Designing an antibody Fv against a Bacillota spore coat protein

An arginine on a helical face of the target, a spore coat protein from a Bacillota bacterium, sat among aromatic and acidic side chains from the starting antibody's CDR-H3. All structures and binding outcomes here were computed, and none was measured.

Target sequence: MVQTQGLTPTESWFAHEQLSKEQLCLKKCGIYSNQIQDPQLKGSVQRLIDSCQRHVNALQGIVGQTNM

Starting heavy and light chains: VH: QVQLVQSGAEVKKPGSSVKVSCKASGGLPKAYRISWVRQAPGQGLEWMGWIWMGVGTINYAQKFQGRVIITADESSNTAYMELNSLKSEDTAVYYCAKELFSYDLDDEDSDIYIMDIWGQGTMVTVSS VL: DIVLTQTPLSLPVSLGDQASISCRSSQSLVDSSGNNYLHWYLQKPGQSPKLLIYKASDRASGVPDRFSGSGSGTDFTLKISRVEAEDLGVYFCSQNLQKDTFTFGAGTKLELK

Numbering runs sequentially along each chain. Binder residues are marked heavy or light, and unmarked residues belong to the target. The arginine was R54, with D50 and Q53 nearby. The site also took in R47 and a stretch from Q23 to N34. Each variant was made from the best design so far, its parent, and compared with it.

Carrying heavy D111→S/light D100→T, the predicted complex appeared less stable than the parent. Heavy D111 in CDR-H3 had formed a salt bridge with R54, despite lying near the like-charged D50, and light D100 in CDR-L3 had formed one with R47. The variant could not be placed reliably. Removing both charges probably hurt, but their shares were unknown.

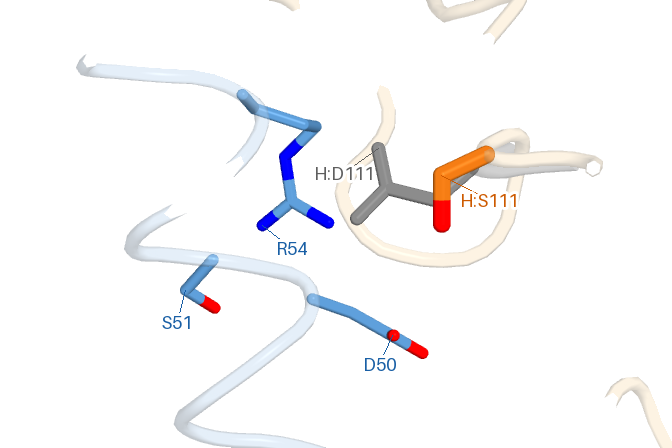
Heavy D111→S near D50, S51 and R54, with the old side chain gray, the new one orange and target residues blue. Throughout, dashed lines are the polar contacts of just the one model drawn; only those that persist from model to model count as bonds in the text.

Predicted binding after heavy G56→D was reduced. This CDR-H2 glycine had made a backbone hydrogen bond to N34. An aspartate could in principle keep that bond, and with the variant's pose uncertain, the contacts did not explain the loss.

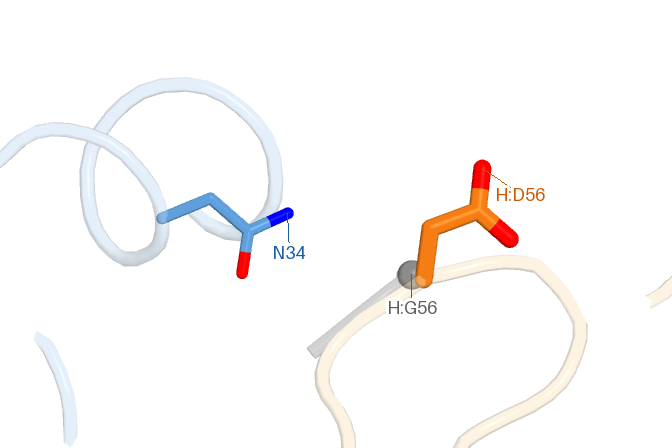
Heavy G56→D beside N34.

The prediction for heavy F101→N/light K99→P was that binding was sharply down. The CDR-H3 phenylalanine had rested against Q53 and R54, while the CDR-L3 lysine only grazed R47 and D50. No dependable pose emerged. Asparagine offers less surface than a ring, and proline constrains the backbone, so either could have been responsible.

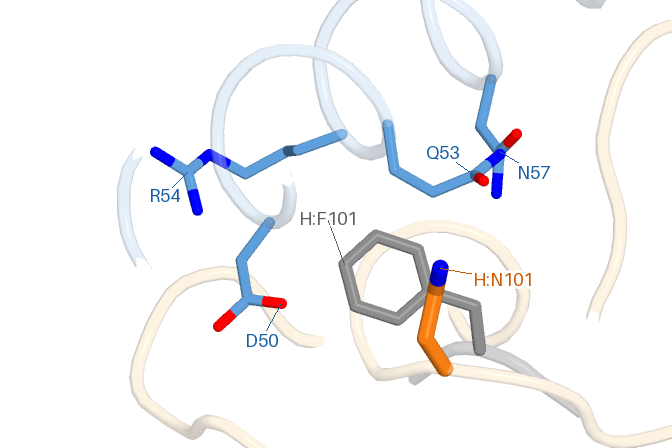
Heavy F101→N overlaid on the parent's pose, with D50, Q53, R54 and N57.

The heavy K30→D/heavy Y32→W variant was expected to lose affinity. In CDR-H1, the lysine had lain against Q23 and the tyrosine had brushed Q53. The new arrangement was unresolved, but a short acid may have failed to reach Q23, or tryptophan may have crowded the loop.

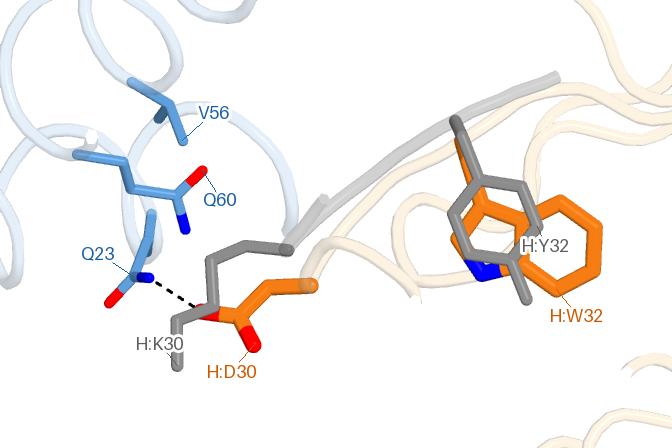
Heavy K30→D/heavy Y32→W with Q23, V56 and Q60.

With heavy G56→Q/heavy D111→Q, the binder was predicted to underperform the parent badly. The edits fell on the backbone link to N34 and the salt bridge to R54. Glutamine can hydrogen-bond to arginine but brings no opposite charge. Without a trustworthy pose, this was only a candidate explanation.

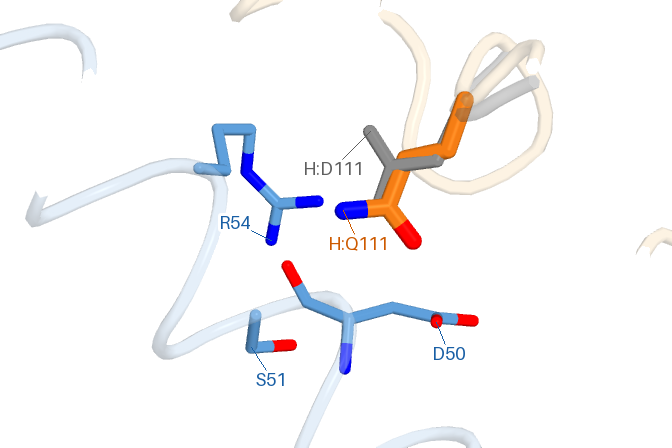
Heavy D111→Q overlaid on the parent's pose, with D50, S51 and R54.

Carrying heavy G56→K/heavy Y113→K, the modelled complex appeared far less stable. Alongside the change facing N34, it lost a CDR-H3 tyrosine that had both leaned on D50 and hydrogen-bonded to it. Lysine might have paired with that acid, but no convincing placement was found, and the edits could not be separated.

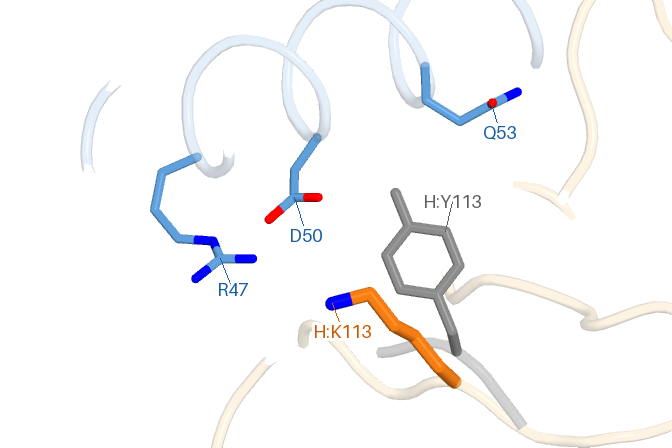
Heavy Y113→K overlaid on the parent's pose, with R47, D50 and Q53.

After heavy F101→K/light K99→Q, predicted binding was greatly reduced. The pose was again uncertain. Lysine removed the ring beside Q53 and R54 and could have brought a positive charge close to the arginine. This seemed the likelier cause, since light K99 had been peripheral.

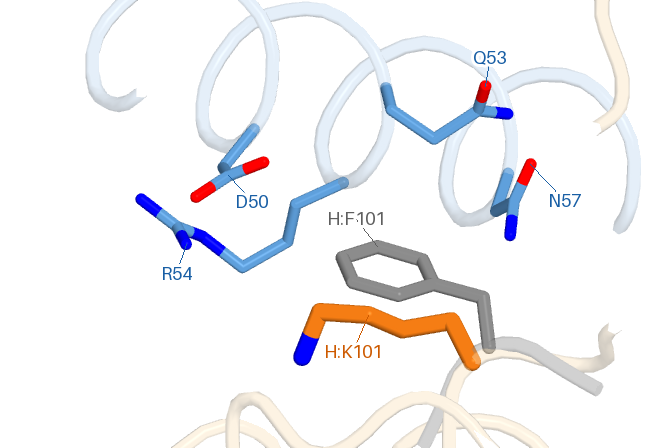
Heavy F101→K overlaid on the parent's pose, with D50, Q53, R54 and N57.

For heavy V55→T/heavy D111→E, computed binding was steeply down. The CDR-H2 valine had nestled against L26 and I49, a greasy patch where threonine's hydroxyl might be unwelcome. Glutamate kept the charge facing R54 but lengthened its reach, perhaps toward D50. Both edits were conservative, yet no reliable pose remained to distinguish their effects.

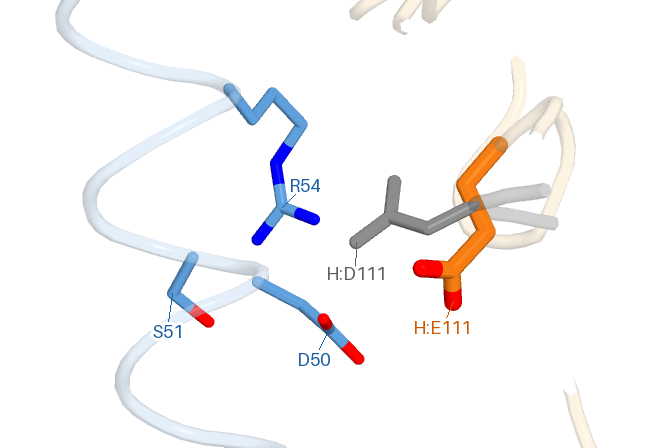
Heavy D111→E overlaid on the parent's pose, with D50, S51 and R54.

The heavy W52→S variant was predicted to gain affinity, and became the parent. The CDR-H2 tryptophan had covered Q46, I49 and Q53 and hydrogen-bonded to Q53, whereas serine made no lasting contact. Heavy F101 gained contact with D50. However, heavy K30 loosened from Q23, heavy A31 lost its backbone bond to Q53, and heavy R33 approached the like-charged R47. These contacts did not account well for the gain, though removing bulk may have let the loops settle differently.

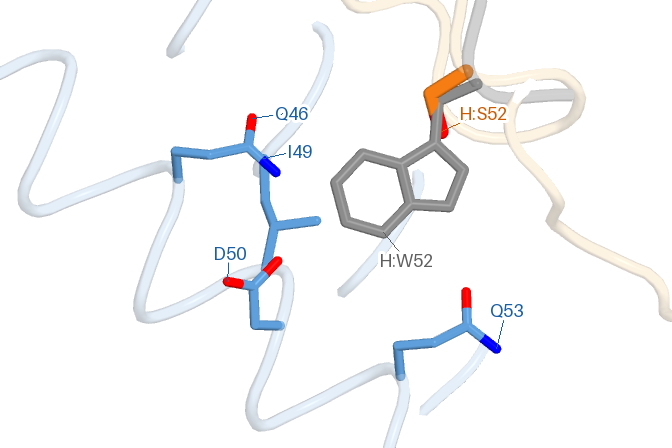
Heavy W52→S with Q46, I49, D50 and Q53.

With heavy R33→K/heavy E108→R, the binder was predicted to fall far short of the parent. The CDR-H1 edit kept a positive charge where one had sat near R47. The CDR-H3 edit reversed the charge of a residue lying against R54, which plausibly caused repulsion, although the pose was too uncertain to show it.

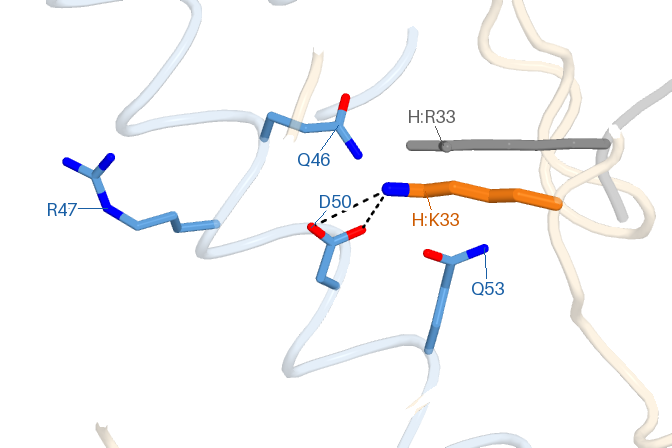
Heavy R33→K with Q46, R47, D50 and Q53.

Carrying heavy G54→I, the predicted complex appeared less stable. This CDR-H2 glycine had only skimmed K27, and the variant had no well-defined pose. A branched side chain may have lacked room, or disturbed a backbone shape that glycine adopts easily.

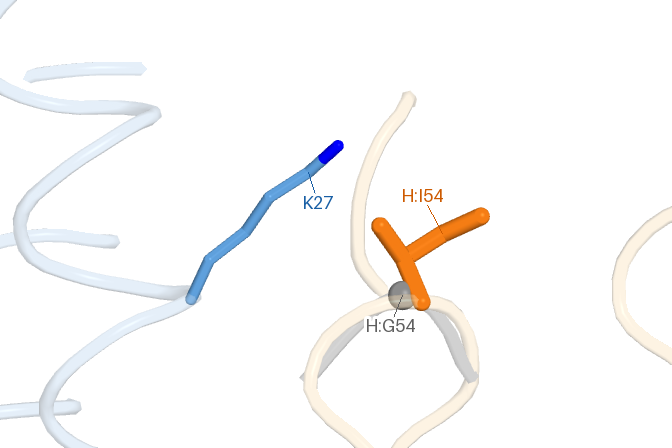
Heavy G54→I beside K27.

Predicted binding after heavy Y113→S was much reduced, and the complex could not be modelled with confidence. Serine kept a hydroxyl but lacked the ring and reach with which tyrosine engaged D50. As a single edit, it showed that the prediction depended strongly on this side chain.

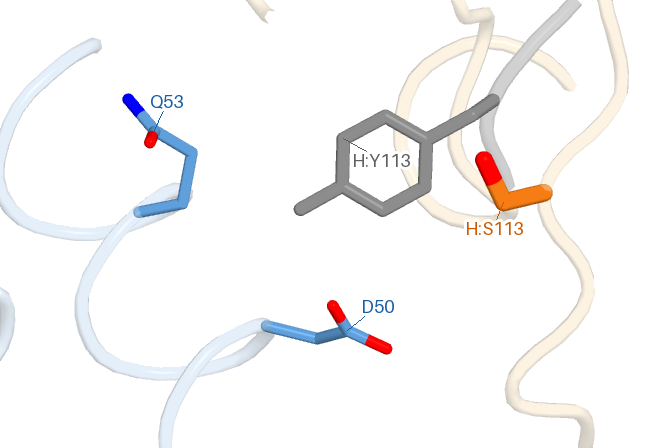
Heavy Y113→S with D50 and Q53.

The prediction for heavy K30→F/light Q98→D was that binding was up, and both edits were carried forward. Where lysine had come to make only glancing contact with Q23, phenylalanine lay against Q23, L26 and K27. Light position 98 in CDR-L3 stayed marginal to R47. Backbone hydrogen bonds appeared from heavy G54 to K27 and from heavy D104 and heavy D107 to R54, while contacts from heavy F101 to D50, heavy L105 to R54 and light K99 to R47 fell away. The ring's cover of leucine and the lysine stem was a plausible source of the gain, but was never tested alone.

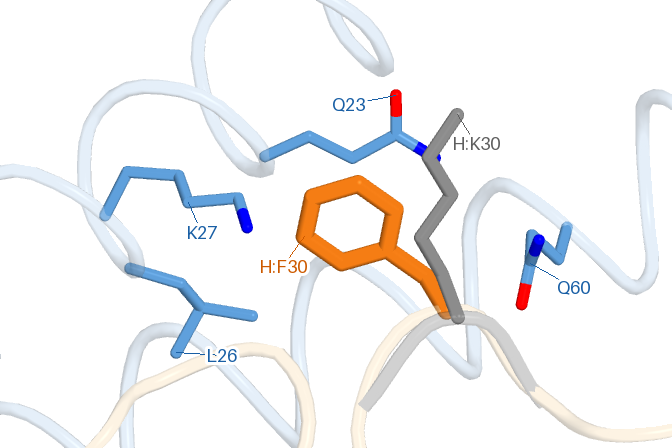
Heavy K30→F with Q23, L26, K27 and Q60.

The heavy G56→S/heavy D111→Y variant was expected to roughly keep the parent's affinity, and was not retained. Serine preserved the backbone bond to N34. Tyrosine gave up the R54 salt bridge and instead rested on D50 and hydrogen-bonded to it, while heavy L105 replaced heavy D107 in a backbone bond to R54.

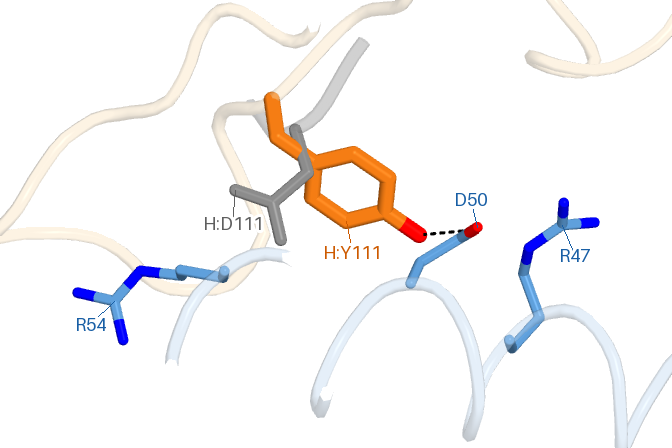
Heavy D111→Y with R47, D50 and R54.

With heavy D111→Y alone, the binder was predicted to perform like the parent, which stayed in place. The same contact swaps appeared, so the serine had evidently mattered little. The salt bridge was therefore replaceable here, presumably because the new hold on D50 compensated.

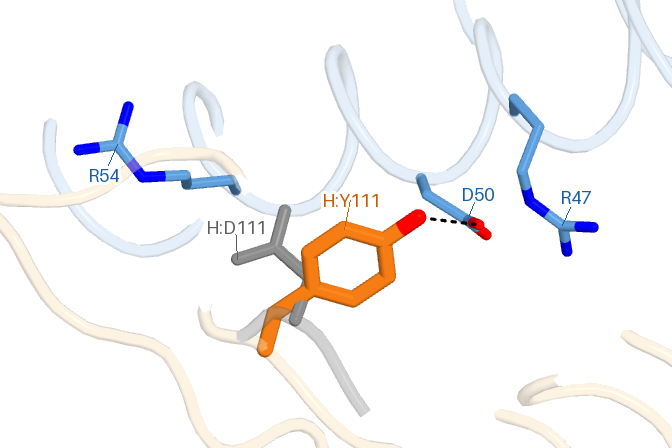
The single edit heavy D111→Y with R47, D50 and R54.

Carrying heavy F101→S/heavy E108→Y, the modelled complex appeared far less stable. Serine traded the ring's contact with Q53 and R54 for a hydrogen bond to N57, and tyrosine did not maintain the glutamate's contact with R54. Heavy D104 and heavy D107 also lost their backbone bonds to R54. Heavy F30 reached V56 and Q60, and heavy A31 rebonded to Q53, but these apparently could not offset uncovering the arginine.

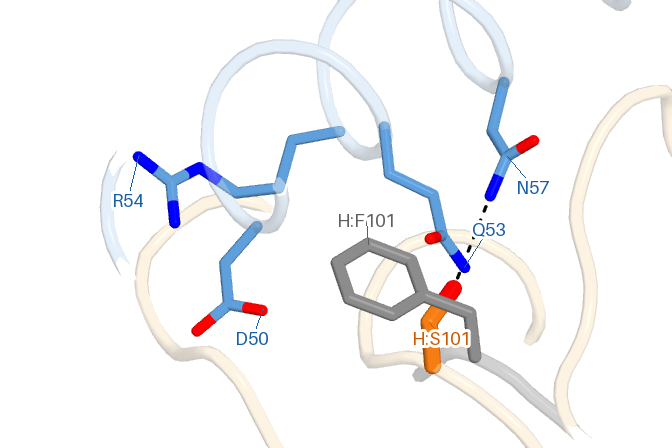
Heavy F101→S with D50, Q53, R54 and N57.

After heavy T57→L/heavy D111→Q, predicted binding was sharply reduced. In CDR-H2, leucine pressed against S33 and Q46, which threonine had only brushed. Glutamine replaced the R54 salt bridge with a hydrogen bond. Heavy E108 gained a salt bridge to R54, heavy F101 met D50 and light K99 met R47, but heavy D104 and heavy D107 lost their backbone bonds to R54. The added contacts may have come at the cost of CDR-H3's fit, though neither edit could be blamed alone.

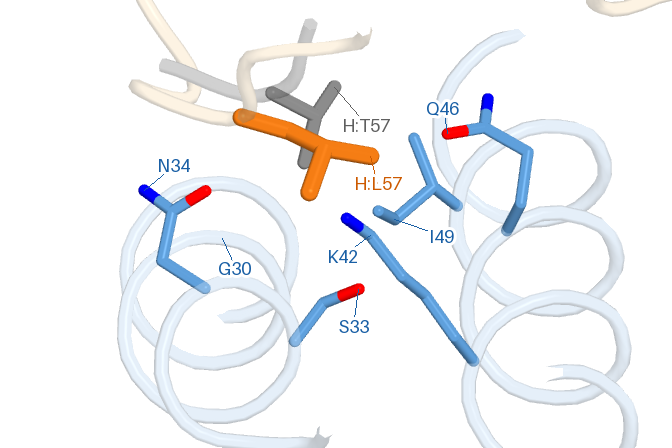
Heavy T57→L with G30, S33, N34, K42, Q46 and I49.

For heavy S52→H/heavy G56→D, computed binding was up, and both edits were kept. Histidine hydrogen-bonded to Q53 where serine had been idle, and aspartate kept the backbone bond to N34. Heavy A31 regained its backbone bond to Q53, and heavy R33 no longer sat near R47. Histidine may have restored polar contact without tryptophan's bulk. Heavy G56→D alone had lowered predicted binding in the starting design, so either its effect depended on its surroundings or the histidine outweighed it.

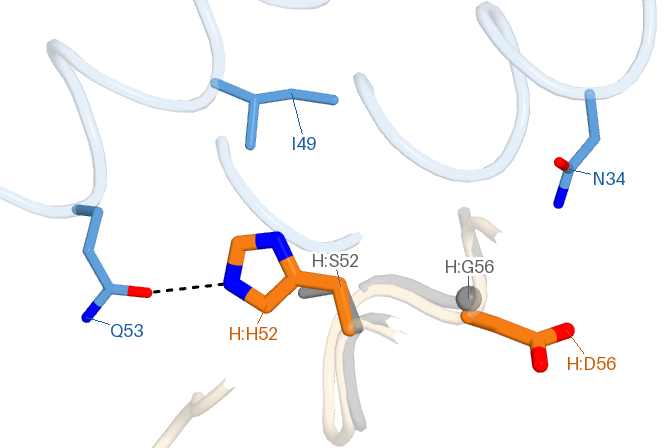
Heavy S52→H/heavy G56→D with N34, I49 and Q53.

That variant was the best overall, with a confidently modelled interface and far better predicted binding than the start. Its net edits were heavy K30→F/heavy W52→H/heavy G56→D/light Q98→D.

Final heavy and light chains: VH: QVQLVQSGAEVKKPGSSVKVSCKASGGLPFAYRISWVRQAPGQGLEWMGWIHMGVDTINYAQKFQGRVIITADESSNTAYMELNSLKSEDTAVYYCAKELFSYDLDDEDSDIYIMDIWGQGTMVTVSS VL: DIVLTQTPLSLPVSLGDQASISCRSSQSLVDSSGNNYLHWYLQKPGQSPKLLIYKASDRASGVPDRFSGSGSGTDFTLKISRVEAEDLGVYFCSQNLDKDTFTFGAGTKLELK

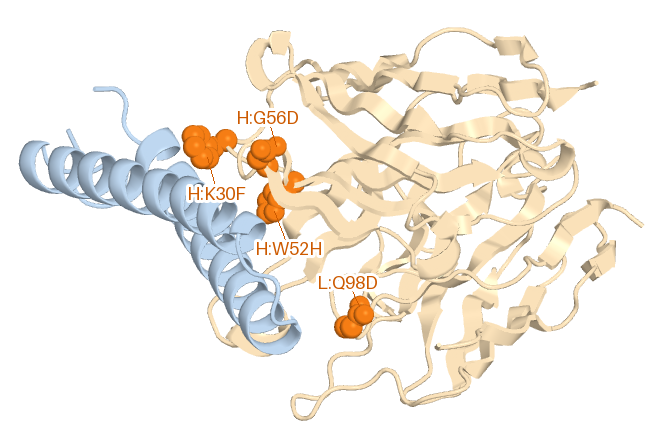
The final complex, with the target pale blue, the binder pale orange and side chains that differ from the start as orange spheres.

The predictions favored a CDR-H3 wrapped around R54, with aromatic rings at heavy 101 and 103, glutamate at heavy 108, and tyrosine at heavy 113 against D50. Heavy 111 accepted either aspartate facing R54 or tyrosine facing D50. Elsewhere, they favored phenylalanine at heavy 30 over Q23, L26 and K27, valine at heavy 55 against L26 and I49, and a modest hydrogen-bonding side chain at heavy 52 toward Q53. Acids at heavy framework position 74 and light 100 paired with K27 and R47, and the backbone at heavy 56 held N34.

The predictions argued against shrinking heavy Y113 or putting isoleucine in place of heavy G54. On the weaker evidence of paired edits, they also disfavored losing the heavy F101 ring, placing positive charge beside R54, and enlarging heavy T57.